# Substitutions in a minibinder against an NTF2-related export protein

The target is an NTF2-related export protein from Macrostomum lignano, and the sequence shown may be just one domain of it.

Target sequence: MSSDNNKPLDQARCDAAAVRFCTMYYKRMSDTRQNLTPLYADQAVLAWNGHRHSGKQEIGQFYAQLPNCIAQPYSVSAQLLDGDIFPPNSLLATCHGQVKFLRCEDRRHKLFSQAFVLSRQSDGTFVILSDTFRTSEP

The binder is a 64-residue miniprotein.

Starting binder sequence: MRFFERFSRFAFDLAEEIRYLAAKSGRPYRVTIHFHRAPDGDTYLFTLTITSPKSKETIRFRLR

The predicted pose of the binder on its target:
Amino acid sequence: MSSDNNKPLDQARCDAAAVRFCTMYYKRMSDTRQNLTPLYADQAVLAWNGHRHSGKQEIGQFYAQLPNCIAQPYSVSAQLLDGDIFPPNSLLATCHGQVKFLRCEDRRHKLFSQAFVLSRQSDGTFVILSDTFRTSEP
Amino acid sequence: MRFFERFSRFAFDLAEEIRYLAAKSGRPYRVTIHFHRAPDGDTYLFTLTITSPKSKETIRFRLR
């Protein structure tokens, strides 16, 4: 039962999907960390501050060990990806925001930038193919 | 300069991950990164260009 996921991804749908995905993503990152793993494709790759984690299971293990945090995006932008190296209905979602890791004595937040290569599956949900994350000091 | 360094690191990381993703496709490709100052003088753009025999894709980041 799918109606809208049968239509080709256009820029308007791309923008909406990116906002919805990122809103859900950072809520999970902050509140229900274990629910991030299902968002990744089996062979997805995460680059976290320049360190690569390959595959859904390794990514899940990485996030399970990451300190609890509060991540709040302040901007989301989206771009259709239609190059021949990407699956149909792919998009790049780029997010910028603030993240505070709660285990550390350092009370200051960090800035983050994150880019997701997302692909729409047949059931209309998006899966992460590639995830690039980097923090910096404000 | 710290602003430029911060965003250039992110842009380079993303380019490397795009290269990794493209390598999995088995297709020949080239990824290049360009830095541009926007016409308003206060906005910086990083452009990633992915080129293959059949297509050219441009990814742009805007930062203020």
């Amino acid at each position: 039962m799918s109606s809208d996921n049968n239509k080709p991804l256009d820029q308007a749908r791309c923008d909406a999907a990116a906002v919805r995905f990122c809103t859900m993503y950072y809520k999970r990152m902050s509140d229900t960390r274990q629910n991030l793993t299902p968002l990744y494709a089996d062979q997805a790759v995460l680059a976290w501050n320049g360190h690569r984690h390959s595959g859904k299971q390794e990514i899940g293990q990485f996030y399970a060990q990451l300190p609890n945090c509060i991540a709040q995006p302040y901007s989301v932008s989206a771009q259709l990806l239609d190059g021949d190296i990407f699956p149909p209905n792919s998009l790049l979602a780029t997010c910028h925001g603030q993240v505070k890791f709660l285990r550390c004595e350092d009370r200051r937040h960090k800035l983050f930038s994150q880019a997701f290569v997302l692909s729409r599956q047949s059931d209309g949900t998006f899966v992460i193919l590639s995830d690039t994350f980097r923090t910096s000091e404000p | 300069m710290r602003f430029f360094e911060r965003f250039s690191r992110f842009a380079f990381d993303l380019a490397e991950e795009i290269r990794y993703l493209a390598a999995k496709s088995g297709r020949p490709y080239r990824v290049t990164i360009h830095f541009h100052r926007a016409p308003d003088g206060d906005t910086y753009l990083f452009t990633l260009t992915i080129t293959s025999p059949k297509s050219k894709e441009t990814i742009r980041f805007r930062l203020r």

The site is a face formed by the target's strands, including V45, A47, L92, T94, A115 and T132. Around it lie the target's R52 and R134 and an acidic loop running from L81 to F86. The binder lays its first helix across this face and brings its third strand alongside target Q79 and the loop.

All structures and binding effects here are model predictions, and experiments might show otherwise. Each candidate is built on and compared with the reference, the best design so far. Residues belong to the binder unless marked as the target's.

## D13E

D13E is predicted to be an affinity-neutral change. On the helix, D13 forms a salt bridge with target R134, and the longer glutamate keeps it. The pairing seems to tolerate either reach. The starting design remains the reference.

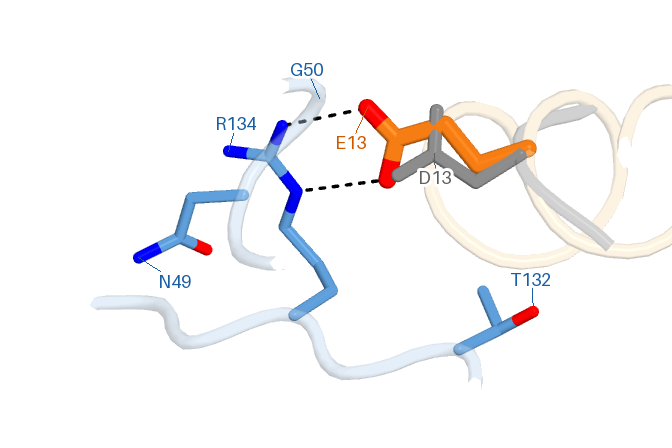
D13E near target R134, with the old side chain in gray, the new one in orange and target residues in blue. Each close-up shows one of several predicted models, with close polar atoms joined by dashes; a bond that most other predictions lack is treated as absent in the text.

## E17D

With E17D, predicted binding is essentially unaffected. E17 rests against target A47 and forms a salt bridge with target R52. The shorter aspartate keeps the bridge, touches target V45 instead of A47, and hydrogen-bonds to target S130 and T132. Neighbouring helix contacts shift too, and the extra bonds bring no net gain, so D17 is not kept.

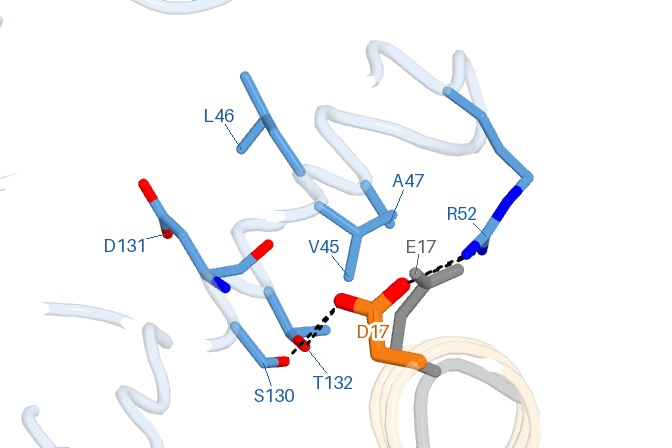
E17D among target V45, A47, R52, S130 and T132.

## I59Q+F61H

The model marks I59Q+F61H as probably indistinguishable from the reference. On the third strand, I59 lies against target Q79, L81 and L92, and F61 against target T94. Q59 keeps the L81 contact and hydrogen-bonds to the backbone of target L80, while H61 takes over target Q79 and L92. This redistribution may explain why more polar residues are tolerated. Neither is carried forward.

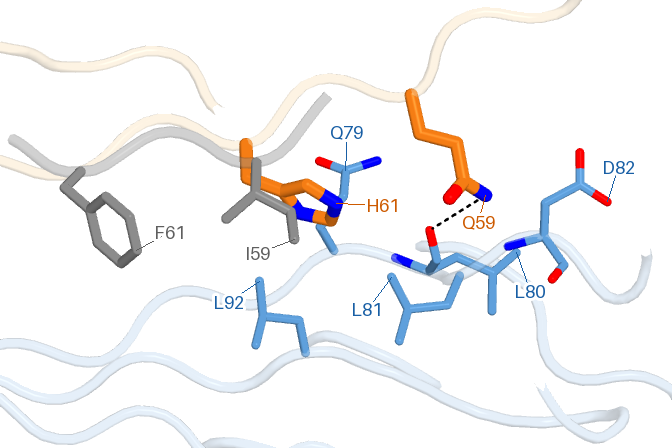
I59Q+F61H near target Q79, L80, L81 and L92, with the old binder laid onto the new pose.

## A22V+I59L

Judged against the reference, A22V+I59L has a looser predicted hold on the target. A22, on the helix, originally touches target I85, and I59 meets target Q79, L81 and L92. The binder now adopts a different pose, in which neither V22 nor L59 makes a lasting contact. Even conservative substitutions can upset a fit, though either could be responsible here. The pair is dropped.

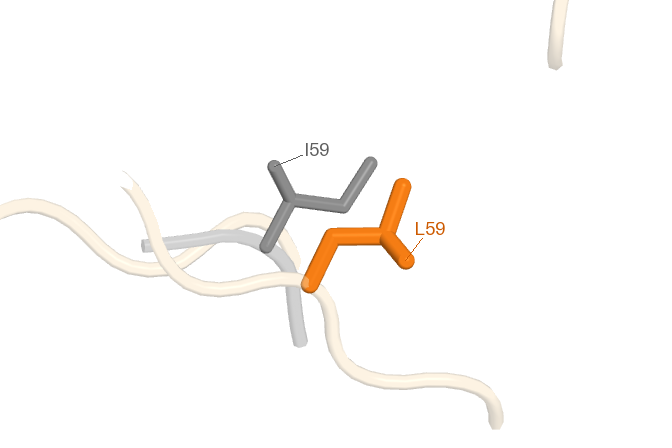
I59L with the old binder laid onto the new pose, where no target residue is close enough to draw.

## E57Q

E57Q is predicted to be an affinity-enhancing change. E57, on the third strand, hydrogen-bonds to the backbone of target D82 and G83, but holds its negative charge close to that of D82. Glutamine is similar in size and uncharged. It bonds to the backbone of target L80 and D82 and lies against target L81 and D82.

Nearby, K54 gains a backbone hydrogen bond to target D84 and S55 bonds to target D82, although T58 loses its backbone bond to target Q79. The likely benefit is relief of repulsion while hydrogen bonding to the loop continues. This candidate becomes the reference.

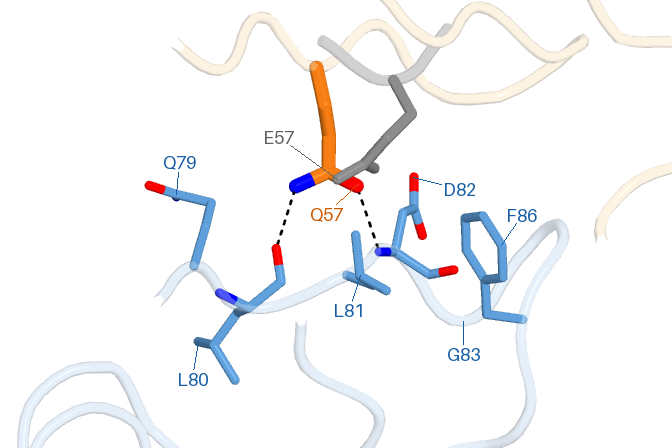
E57Q beside target L80, L81, D82 and G83.

## R9Q+L14F

With R9Q+L14F, predicted binding is diminished. Q9 still touches target R134 and removes the like-charge pairing that R9 had with it. F14 keeps leucine's contacts with target A115 and T132 and also reaches target L92. Further along the helix, however, L21 loses target F86, V117 and L129. The larger ring may push the helix out of place, but its effect is not isolated. Both substitutions are dropped.

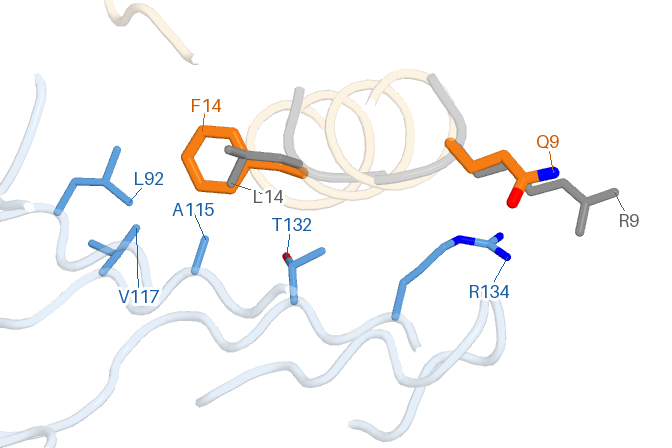
R9Q+L14F near target L92, A115, T132 and R134.

## K24Y+S55K

The model marks K24Y+S55K as probably much looser than the reference. On the helix, Y24 rests on target Q43, which K24 only grazed. On the third strand, K55 replaces serine's hydrogen bond to target D82 with salt bridges to target D82 and D84. Meanwhile, R27 loses its own bridge to D84 and S25 leaves target I85. The new bridges may displace existing interactions, though the contacts do not clearly explain so large a loss. Neither substitution is kept.

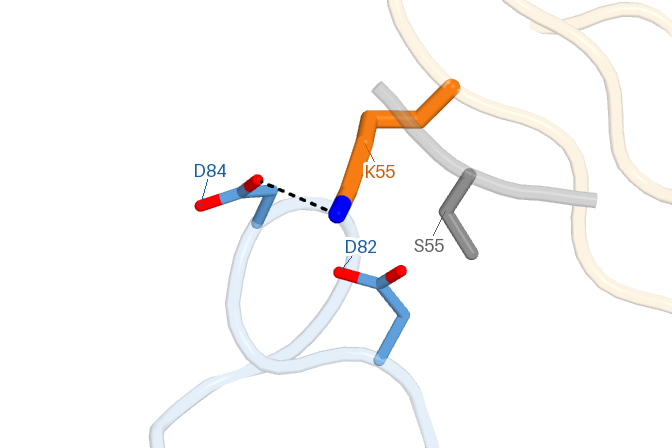
S55K beside target D82 and D84.

## F10L+E16R

Compared with the reference, F10L+E16R has a looser computed hold. F10 spreads from the helix over target T94, S113, Q114, A115, T132 and R134, and the smaller leucine gives up T94 and A115. R16 brings a positive charge close to target R52, which E16 scarcely touched. Reduced coverage and repulsion are both plausible costs, and the pair is dropped.

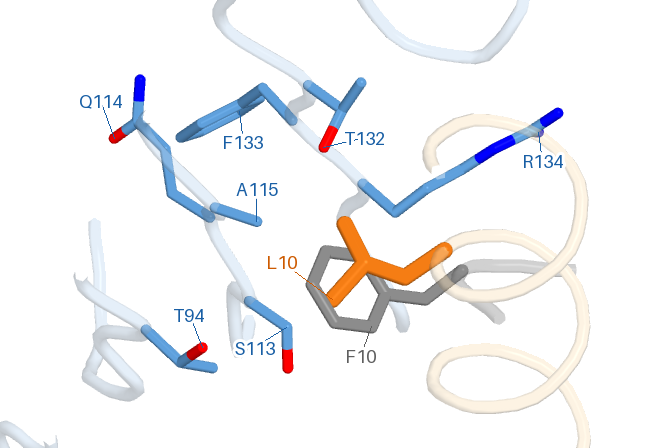
F10L over target T94, S113, Q114, A115, T132 and R134.

## M1G

M1G is predicted to be neutral for affinity. Neither methionine nor glycine at the binder's N-terminus makes a lasting target contact, so there is little to gain or lose. The reference keeps M1.

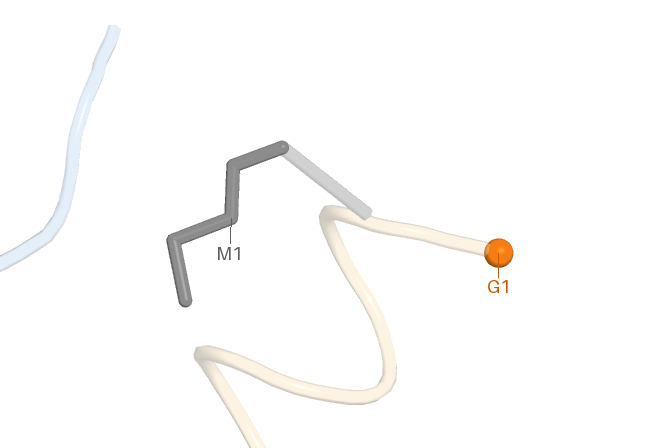
M1G with the old binder laid onto the new pose and no target residue near enough to draw.

## L14H

With L14H, predicted binding is greatly diminished. L14 sits against target A115 and T132, whereas the histidine variant cannot be placed on the target with confidence, so its contacts are unknown. A polar ring probably suits this close, largely nonpolar spot poorly. L14 stays.

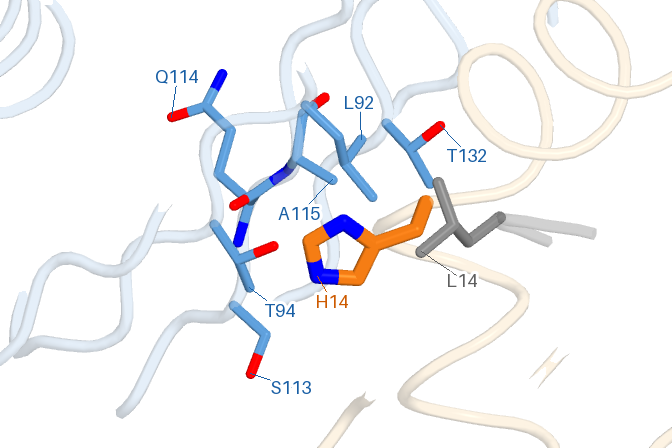
L14H near target A115 and T132, with the variant laid onto the earlier design's pose.

## R9Y+F61N

The model marks R9Y+F61N as probably looser than the reference. Y9 keeps contact with target R134 without the like charge. F61 covers target L92 and T94, while N61 leaves L92 and hydrogen-bonds to target T94 and H96.

Those bonds may not repay the loss of a ring, which the tolerated H61 retained. However, both candidates replacing R9 also fare worse, so the cause stays open. Neither substitution is kept.

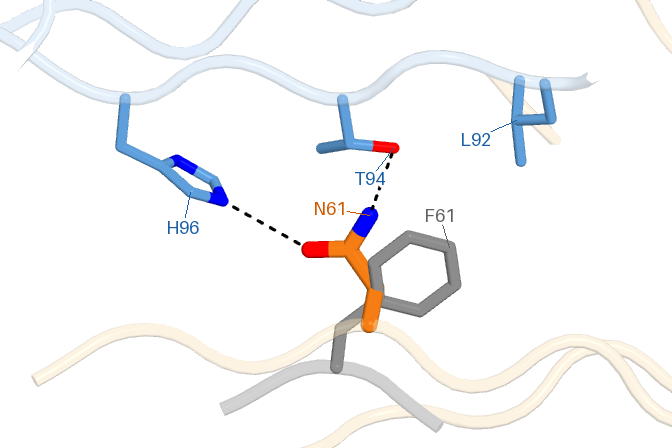
F61N near target L92, T94 and H96.

## E16S

Against the reference, the modelled hold of E16S is neither firmer nor looser. Both side chains only brush target R52, which suggests that the acid at this helix position contributes little. The reference is unchanged.

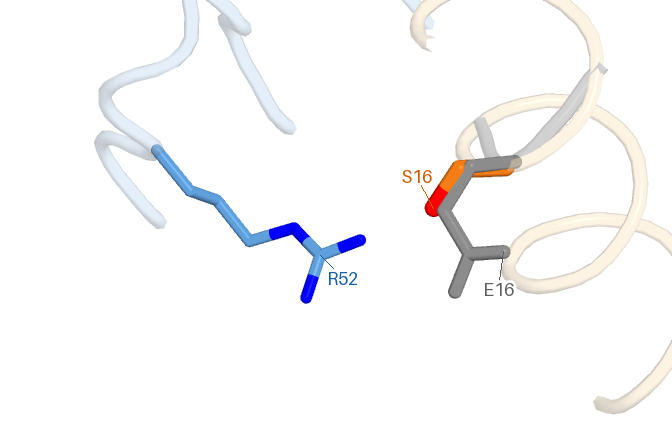
E16S near target R52.

## R6S+E17N

R6S+E17N is predicted to enhance affinity. Early in the helix, R6 leans on target S136, whereas S6 hydrogen-bonds to the backbone of target T135. N17 trades glutamate's salt bridge for hydrogen bonds to target R52, T132 and the D131 backbone, and nestles against target V45 and S130. D13 now touches target A47, I18 meets target F86, and Y20 bonds to the backbone of target Q43.

Shorter polar side chains may let the helix settle more snugly. Shortening alone did not help in E17D, and the credit here cannot be divided between the substitutions. Both join Q57 in the new reference.

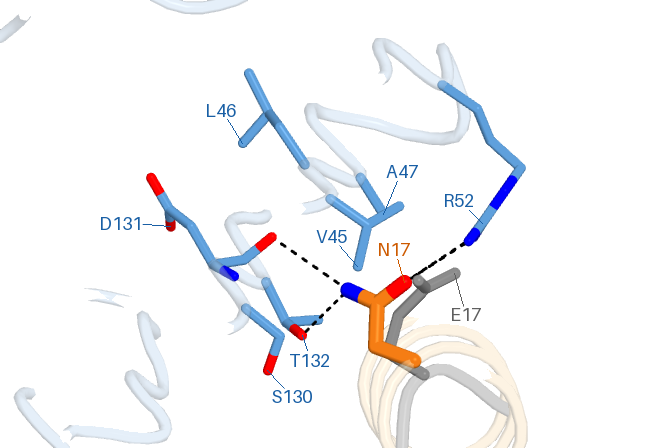
E17N among target V45, R52, S130, D131 and T132.

## F10Y+S55R

With F10Y+S55R, predicted binding is about unchanged. Y10 keeps most of phenylalanine's footprint but loses target A115. R55 turns serine's hydrogen bond with target D82 into a salt bridge, while Q57 loses its close fit against target L81 and D82. Gains and losses may cancel. The result also suggests that a positive charge at 55 does not by itself explain the K24Y+S55K outcome. The pair is not kept.

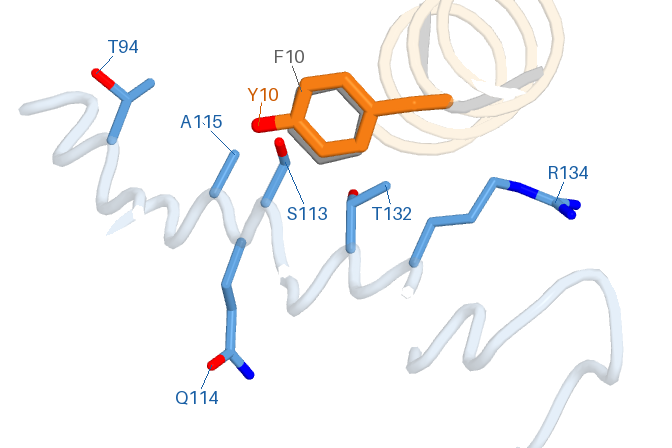
F10Y over target S113, Q114, A115, T132 and R134.

## L21M+R64L

The model marks L21M+R64L as probably looser than the reference. L21 fits among target F86, V117, L129 and S130, but methionine retains only F86 and L129. The hydrogen bonds from S6 and Y20 to the target backbone also disappear. Position 64 makes no lasting contact as either residue, so a poorer fit at 21 is the likelier cause, although it is not tested alone. Both are dropped.

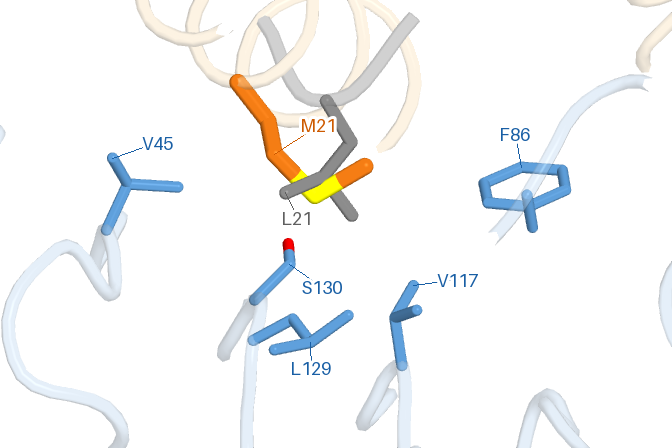
L21M among target V45, F86, V117, L129 and S130.

## N17Y

Relative to the reference, N17Y has a far looser predicted hold. Tyrosine touches target V45, V117 and S130 but forfeits asparagine's hydrogen bonds to target R52, D131 and T132. L21 also loses target V117, and L14 loses target T132. The ring appears too bulky for this polar niche and seems to crowd out its neighbours. N17 stays.

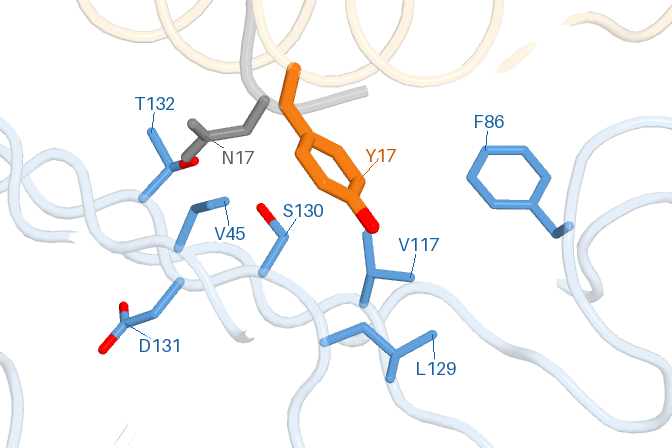
N17Y among target V45, V117, S130, D131 and T132.

## R27K+K54D

R27K+K54D is predicted to leave affinity about where it was. Both positions lie in binder loops. K27 preserves arginine's salt bridge with target D84 and its contact with target I85, and adds a bond to the D84 backbone. D54 brings a like charge near D84 but keeps its backbone hydrogen bond to that residue. Retaining the main interactions may make the repulsion tolerable. The reference is unchanged.

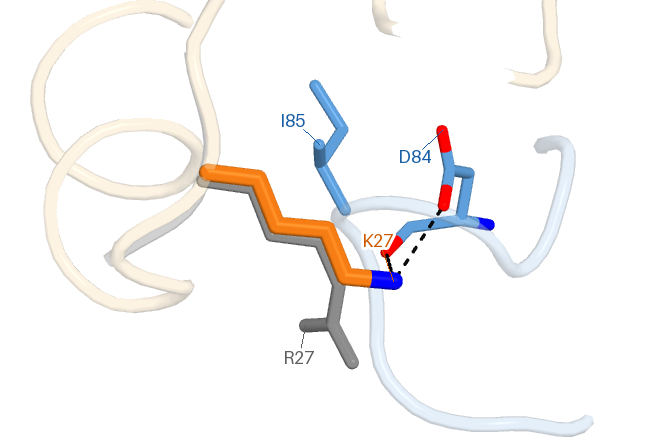
R27K beside target D84 and I85.

## F10E+E16Y

With F10E+E16Y, predicted binding is greatly diminished. E10 touches only target R134, abandoning the surface that phenylalanine covered. Y16 leans on target R52, which E16 hardly reached, and N17 loses its bond to that arginine. L14 also leaves target A115. Replacing the aromatic ring with an acid is a likely cost, though Y16 may contribute. Both are dropped.

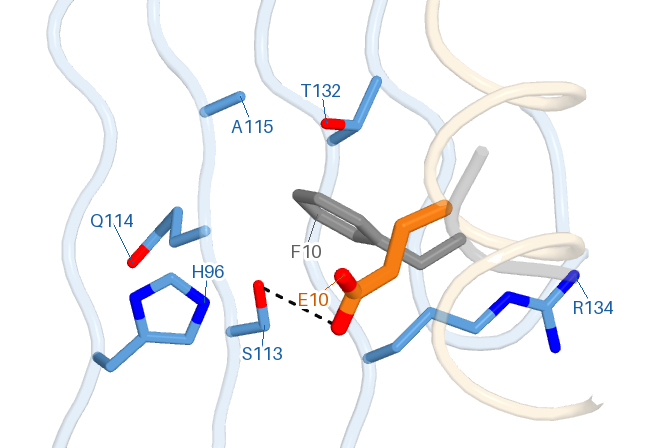
F10E near target S113, Q114, A115, T132 and R134.

## N17T

The model marks N17T as probably indistinguishable from the reference. Threonine touches target V45 and A47 and keeps the hydrogen bond to target T132, while losing those to target R52 and D131. D13 gains a bond to the backbone of target G50. A compact polar residue seems sufficient here, even without asparagine's full network. The reference keeps N17.

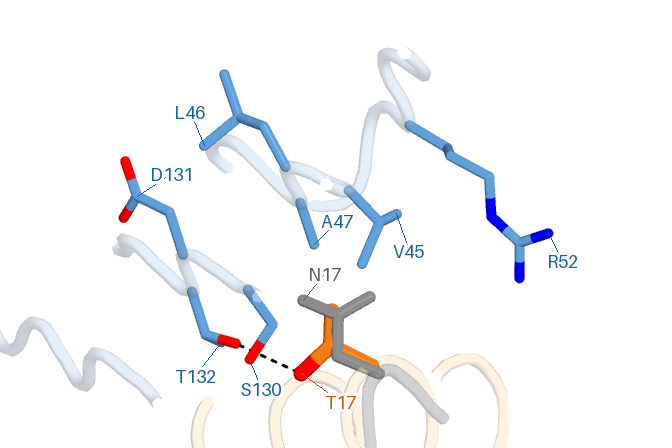
N17T among target V45, A47, R52 and T132.

## The final design

The best design overall is R6S+E17N+E57Q. It is predicted to bind far better than the starting design, and its interface is modelled with confidence.

Final binder sequence: MRFFESFSRFAFDLAENIRYLAAKSGRPYRVTIHFHRAPDGDTYLFTLTITSPKSKQTIRFRLR

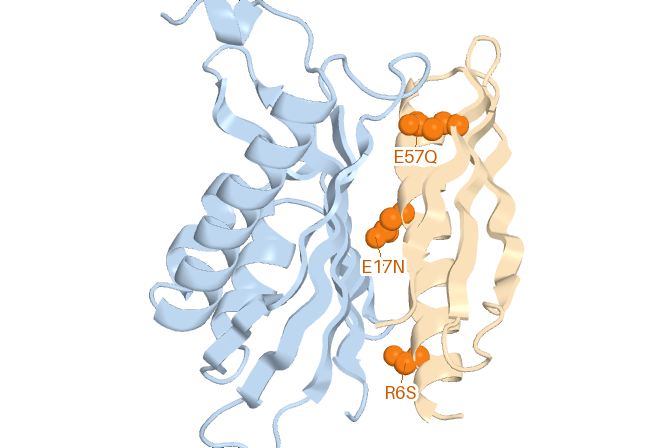
The final complex, with the target in pale blue, the binder in pale orange and side chains that differ from the start as orange spheres.

## What this target wants from a binder

Along the helix, the predictions favor an aromatic ring at 10 over target S113, Q114 and T132, leucine at 14 against target A115, and leucine at 21 among target F86, V117 and L129. The evidence for 10 and 21 comes from paired substitutions. Position 17 suits a compact, uncharged residue that hydrogen-bonds to target T132, either asparagine or threonine. Serine at 6 is favored in combination with N17, and either acid at 13 can pair with target R134.

At the acidic loop, the predictions favor uncharged glutamine at 57, bonding to the target backbone. Arginine or lysine at 27 can pair with target D84. I59 and F61 cover target L92 and its surroundings, though Q59 with H61 does about as well.

The clearest things to avoid, according to the predictions, are histidine at 14, a bulky ring at 17 and an acid at 57. Losing the ring at 10 also looks costly. Added salt bridges or hydrogen bonds do not reliably improve predicted binding, so each should be weighed against the contacts it displaces.